Biochemist: Which surface of the target, an ASCH domain-containing protein from Pseudomonadota, does this nanobody cover? Numbering runs sequentially along each chain, without an antibody scheme.

Target: MPPEIISTRPLRAHRVVRTLTLPLKGIYFDQIKRGEKLREFRLVTPFWRKRLQGQRYDRIVLTRGYPPRGDQARRLVLPWLGYRLQTLQHEHFGPAPVEVFAIDVSGVPLNGGISNSPPGGSTA

Starting nanobody: EVQLVESGGGLVQPGRSLTLSCAASGFTISDYNLGWYRQAPGKQRELVAAIDDDLTYYADSVKGRFTISRDNAKNSIYLQMNSLRPEDTALYYCAARNYLTNARYWGQGTQVTVSS

Structural biologist: It covers a helix, the loop after it, and nearby strands and loops. The nanobody's CDR2 lies against target Leu38, Arg39 and Arg84, and its framework meets target Gly35 and Glu36. CDR3 stretches from the target's helical Tyr28 and Gln31 to its Phe41, Leu88, His90 and Phe93. All structures and binding effects here come from computation rather than measurement.

Biochemist: What does T101S do in CDR3?

Structural biologist: Its predicted effect is strongly negative. Binder Thr101 only grazes target His90, yet with serine the nanobody cannot be placed reliably. That faint contact doesn't explain the result, though threonine's branched side chain may help shape the loop.

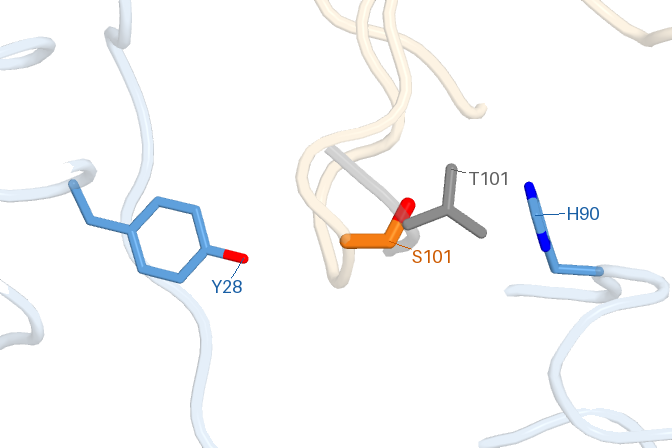
T101S near target Tyr28 and His90, with the old side chain gray, the new one orange and target residues blue. These views use one predicted model apiece and draw its polar contacts as dashes; the discussion ignores those that don't recur across predictions.

Biochemist: And L100F, next door?

Structural biologist: The calculation heavily disfavors it. In the parent, still the starting design, Leu100 nestles against target Leu88, His90 and Phe93. The candidate has no dependable binding geometry. Phenylalanine is also hydrophobic, so its larger, flatter shape is the likely problem.

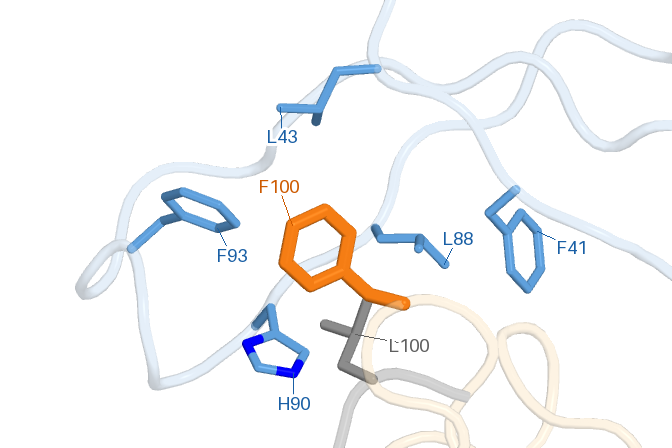
L100F among target Phe41, Leu88, His90 and Phe93.

Biochemist: How does D54Q/L55F fare in CDR2?

Structural biologist: It is predicted to destabilize the complex severely. Binder Asp54 forms salt bridges with target Arg39 and Arg84, while binder Leu55 rests on target Leu38, Arg39 and Asp104. Where the replacements sit is uncertain. Glutamine removes a complementary charge and phenylalanine adds bulk, and either could be responsible.

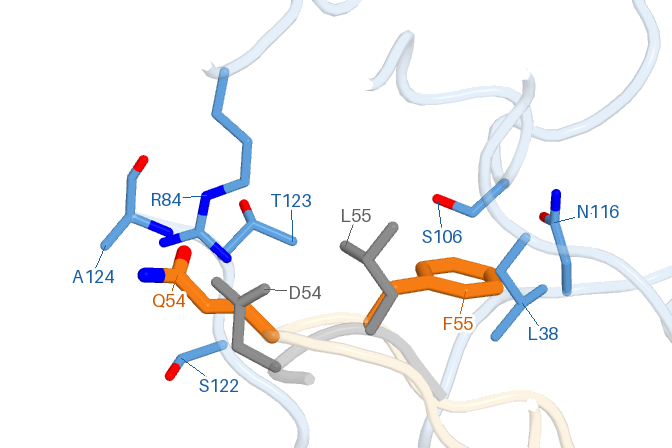
D54Q/L55F laid onto the parent's pose, near target Leu38, Arg84 and Ser106.

Biochemist: What about N98D/R104Q in CDR3?

Structural biologist: The predicted effect is positive, and this candidate becomes the parent. Binder Asp98 touches and hydrogen-bonds to target His90, as the asparagine does. Binder Gln104 gives up the arginine's salt bridge to target Glu36 and finds no lasting partner. Elsewhere, binder Asn102 gains a hydrogen bond to target Tyr28, and binder Arg97 now lies near the similarly charged target Arg34. Aspartate may be a better partner for histidine, but neither change can be credited alone.

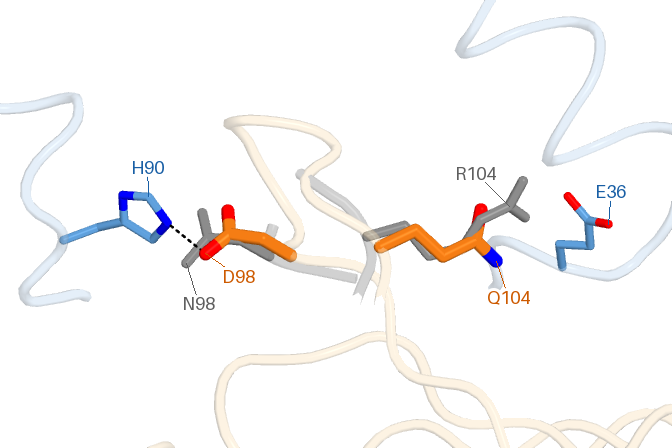
N98D/R104Q with target Glu36 and His90.

Biochemist: What happens with R97Y, also in CDR3?

Structural biologist: It is predicted to be very harmful. The parent's Arg97 leans on target Gln31 and pairs with target Glu36, despite the nearby positive charge of target Arg34. Tyrosine would remove that repulsion, yet no convincing complex emerges. Its rigid ring may be too bulky beside the helix.

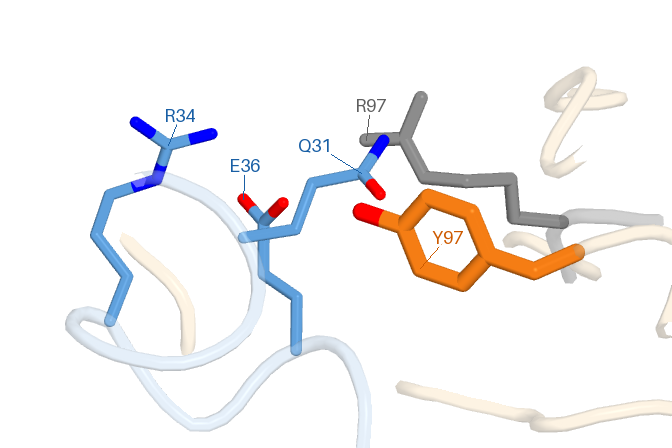
R97Y beside target Gln31, Arg34 and Glu36.

Biochemist: Suppose CDR3 takes Y99E/N102D.

Structural biologist: That is disfavored by the calculation. Binder Glu99 stays against target Phe41 but trades the tyrosine's hydrogen bond to target Arg39 for a backbone hydrogen bond with target Lys37. Binder Asp102 still touches target Ile27 but loses the asparagine's packing on target Tyr28 and its hydrogen bonds to Tyr28 and Gln31. The lost helix contacts may matter, though the changes aren't separated.

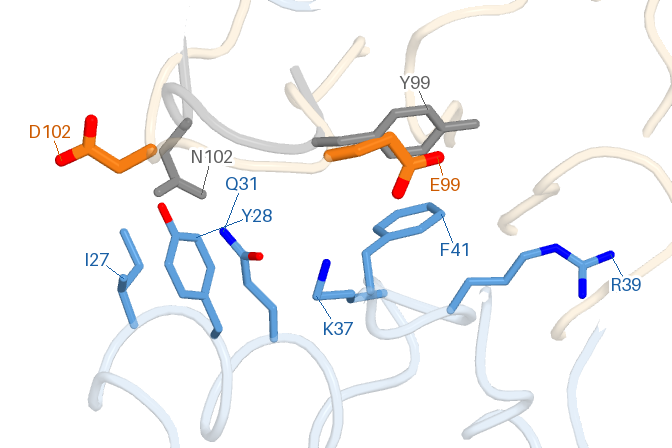
Y99E/N102D with target Ile27, Tyr28, Gln31, Lys37, Arg39 and Phe41.

Biochemist: How about L55S/R97N, spanning CDR2 and CDR3?

Structural biologist: The pair has a large negative predicted effect. In the parent, Leu55 fits against target Leu38, Arg39, Asp104 and Ser106, and Arg97 bridges to target Glu36. The candidate's placement is too uncertain to read contacts from. Serine offers much less nonpolar surface and asparagine has no charge, but this pair alone cannot apportion the loss.

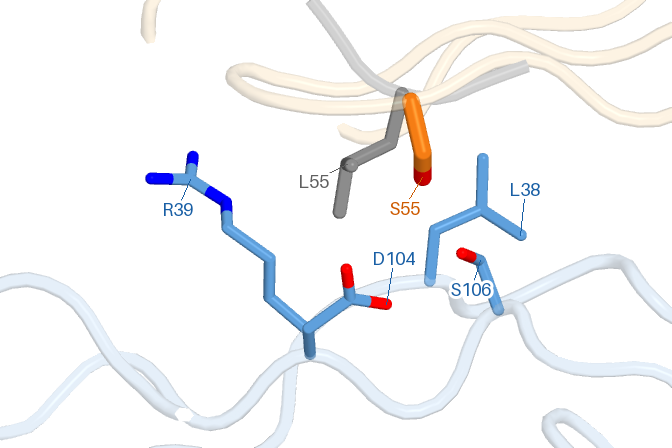
L55S overlaid on the parent's pose, with target Leu38, Arg39, Asp104 and Ser106.

Biochemist: And L55W/N102Y?

Structural biologist: Marked destabilization is predicted. Large rings replace both binder Leu55, beside target Leu38, and binder Asn102, which hydrogen-bonds to target Tyr28 and Gln31. No trustworthy arrangement results, perhaps because of crowding at either site.

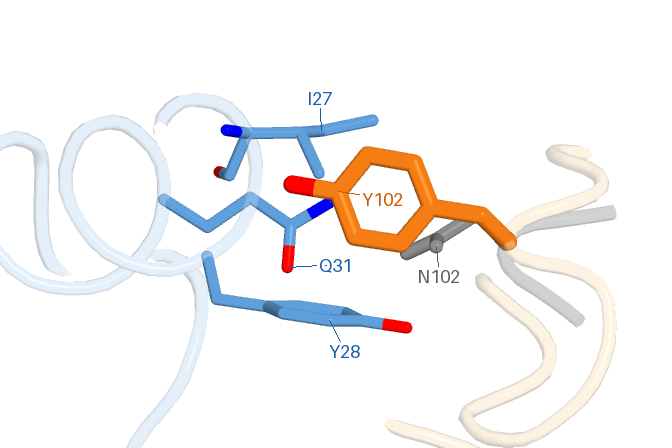
N102Y laid onto the parent's pose beside target Ile27, Tyr28 and Gln31.

Biochemist: What comes of D52G/R97Y?

Structural biologist: It is strongly disfavored. Binder Asp52, in CDR2, lies against target Leu38 and forms a salt bridge with target Arg39. Glycine has no side chain to do that, and the candidate finds no clear position. Since R97Y is already very harmful alone in the predictions, this says little about glycine itself.

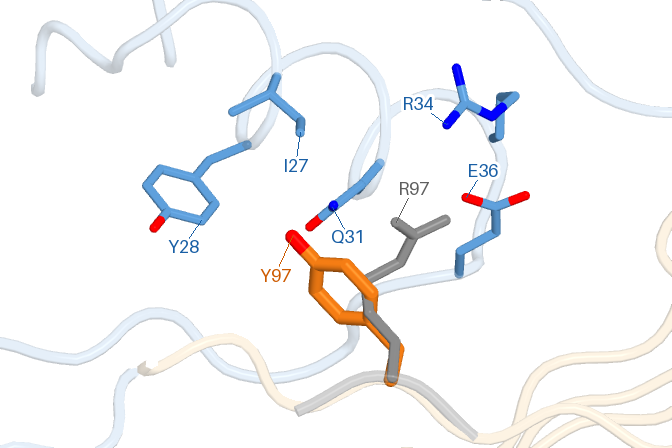
R97Y superposed on the parent's pose, near target Tyr28, Gln31, Arg34 and Glu36.

Biochemist: Where does R97N/Y99L stand?

Structural biologist: It is predicted to be harmless but no real help, so the parent stays. Binder Asn97 only brushes target Gln31 and Glu36, with neither the arginine's salt bridge nor its like-charge neighbor. Binder Leu99 keeps contact with target Phe41 and makes a backbone hydrogen bond with target Lys37 instead of bonding to Arg39. Binder Leu100 gains contact with target Leu88, while binder Asn102 loses its hydrogen bonds to the helix. Gains and losses may cancel.

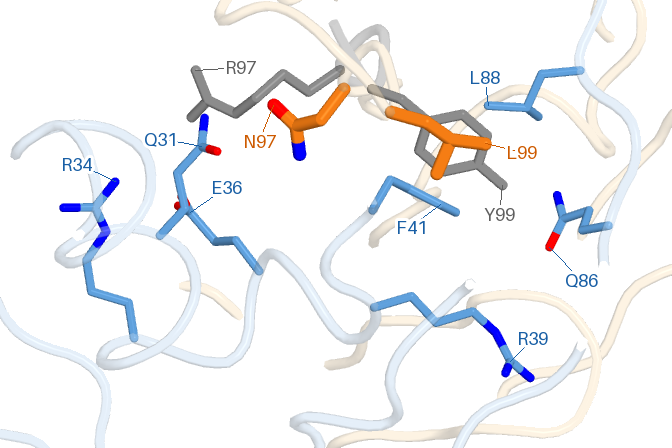
R97N/Y99L with target Gln31, Arg34, Glu36, Arg39, Phe41 and Leu88.

Biochemist: What does L55S do by itself?

Structural biologist: The calculation disfavors it sharply. Without the leucine lying on target Leu38, Arg39, Asp104 and Ser106, the nanobody has no well-defined placement. Serine is probably too small and polar to cover that patch. This change alone could account for the L55S/R97N result.

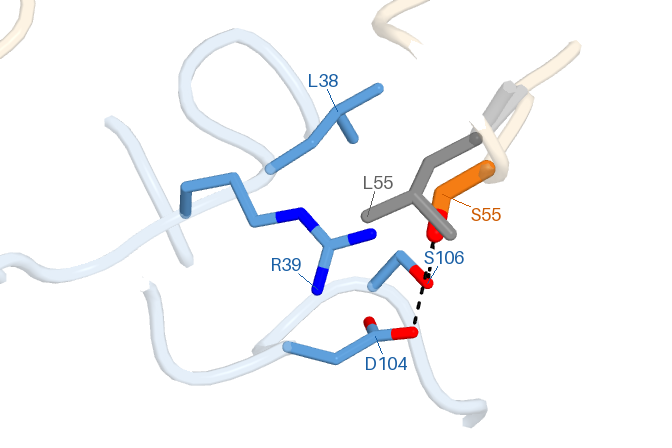
L55S facing target Leu38, Arg39, Asp104 and Ser106.

Biochemist: And D52I?

Structural biologist: It is predicted to destabilize the complex greatly. Isoleucine could in principle touch target Leu38 as binder Asp52 does, but it cannot pair with the charge of target Arg39, and the modelled arrangement is unreliable. Both the aspartate's charge and its compact shape may count.

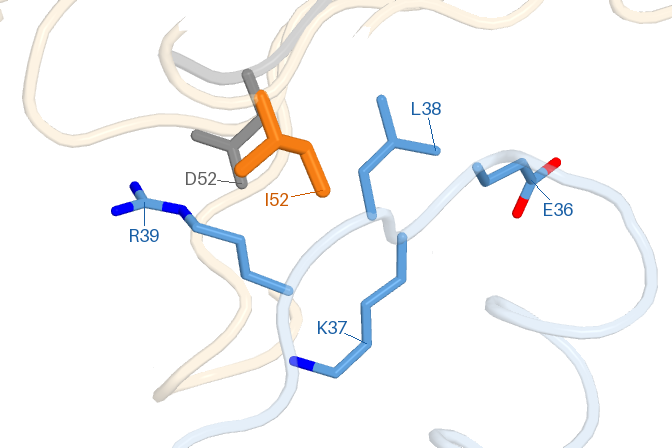
D52I laid onto the parent's pose, with target Glu36, Lys37, Leu38 and Arg39.

Biochemist: How does D52V/N102F compare with the parent?

Structural biologist: Its predicted effect is deeply negative. Valine cannot reproduce the salt bridge from binder Asp52 to target Arg39, and phenylalanine lacks the amide that binder Asn102 offers target Tyr28 and Gln31. With no credible complex to inspect, either loss remains a plausible cause.

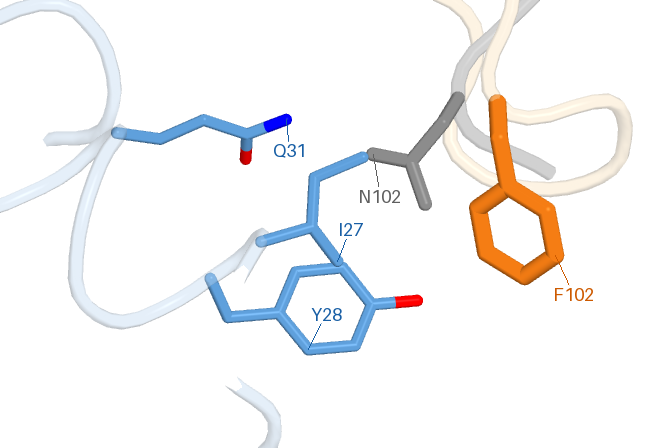
N102F overlaid on the parent's pose, near target Ile27, Tyr28 and Gln31.

Biochemist: What about R97S?

Structural biologist: It is predicted to stabilize the complex greatly, and this candidate becomes the parent. Binder Ser97 just skims target Gln31. The arginine's salt bridge to target Glu36 is gone, but so is its positive charge beside target Arg34, and binder Asn33 in CDR1 now meets target Lys37. Relief of repulsion and crowding may outweigh the lost bridge. That would fit bulky tyrosine faring badly and asparagine being tolerated alongside Y99L.

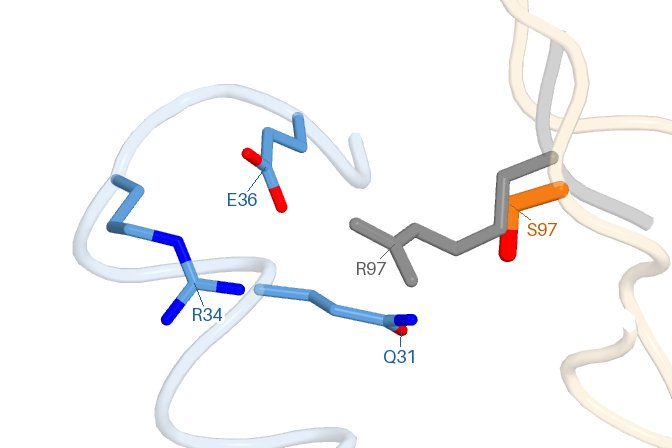
R97S beside target Gln31, Arg34 and Glu36.

Biochemist: What is the effect of L55V/T56I in CDR2?

Structural biologist: It is predicted to be highly harmful. Binder Leu55 still covers target Leu38, Arg39, Asp104 and Ser106 in the parent, whereas binder Thr56 hardly reaches target Leu38. The candidate's orientation is unresolved. Valine may be too short to replace leucine, although the isoleucine could also contribute.

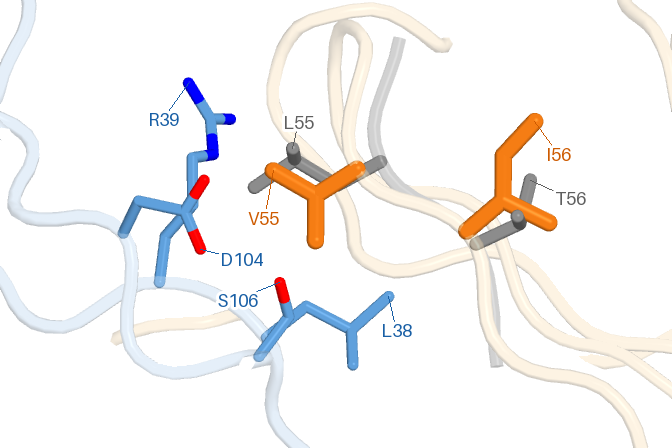
L55V/T56I with target Leu38, Arg39, Asp104 and Ser106.

Biochemist: And Y99M in CDR3?

Structural biologist: The predicted effect is negative. In this parent, Tyr99 rests against target Phe41 and Leu88. Methionine keeps only the Phe41 contact, and binder Leu55 loses touch with target Ser106. A flexible chain may fill this hydrophobic site less well than the ring does.

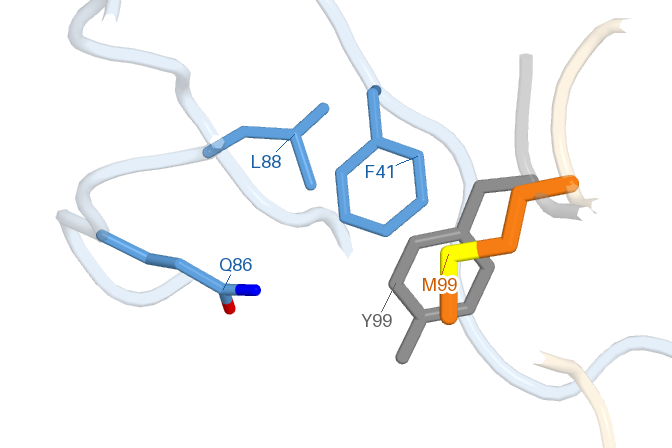
Y99M near target Phe41, Gln86 and Leu88.

Biochemist: Which candidate ranks highest overall?

Structural biologist: The one carrying R97S/N98D/R104Q. The calculation favors it far above the starting design, and its interface is predicted with confidence.

Its sequence: EVQLVESGGGLVQPGRSLTLSCAASGFTISDYNLGWYRQAPGKQRELVAAIDDDLTYYADSVKGRFTISRDNAKNSIYLQMNSLRPEDTALYYCAASDYLTNAQYWGQGTQVTVSS

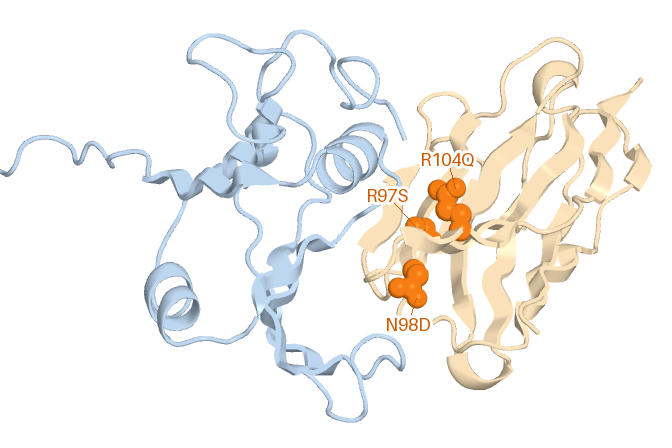
The whole complex, with the target pale blue, the nanobody pale orange and the R97S/N98D/R104Q side chains as orange spheres.

Biochemist: So what does this target want from a binder?

Structural biologist: The predictions favor an acidic CDR2, with Asp52, Asp53 and Asp54 facing target Arg39 and Arg84, and leucine at binder position 55 against the patch around target Leu38. Framework Tyr37 and Leu47 meet the target loop at Glu36, though no candidate varies them.

In CDR3, they favor a small, uncharged serine at 97 and hydrophobic side chains of the right shape: Tyr99 on target Phe41 and Leu88, and Leu100 on target His90 and Phe93. Binder Asp98 and Asn102 supply hydrogen bonds to target His90 and Gln31, respectively, with Asp98 supported only together with Gln104.

The predictions argue against tyrosine at binder position 97, methionine at 99, phenylalanine at 100, serine at 55 or 101, and isoleucine at 52. Candidates that replace binder Asp54 or Asn102 are also disfavored, but that evidence comes only from paired changes.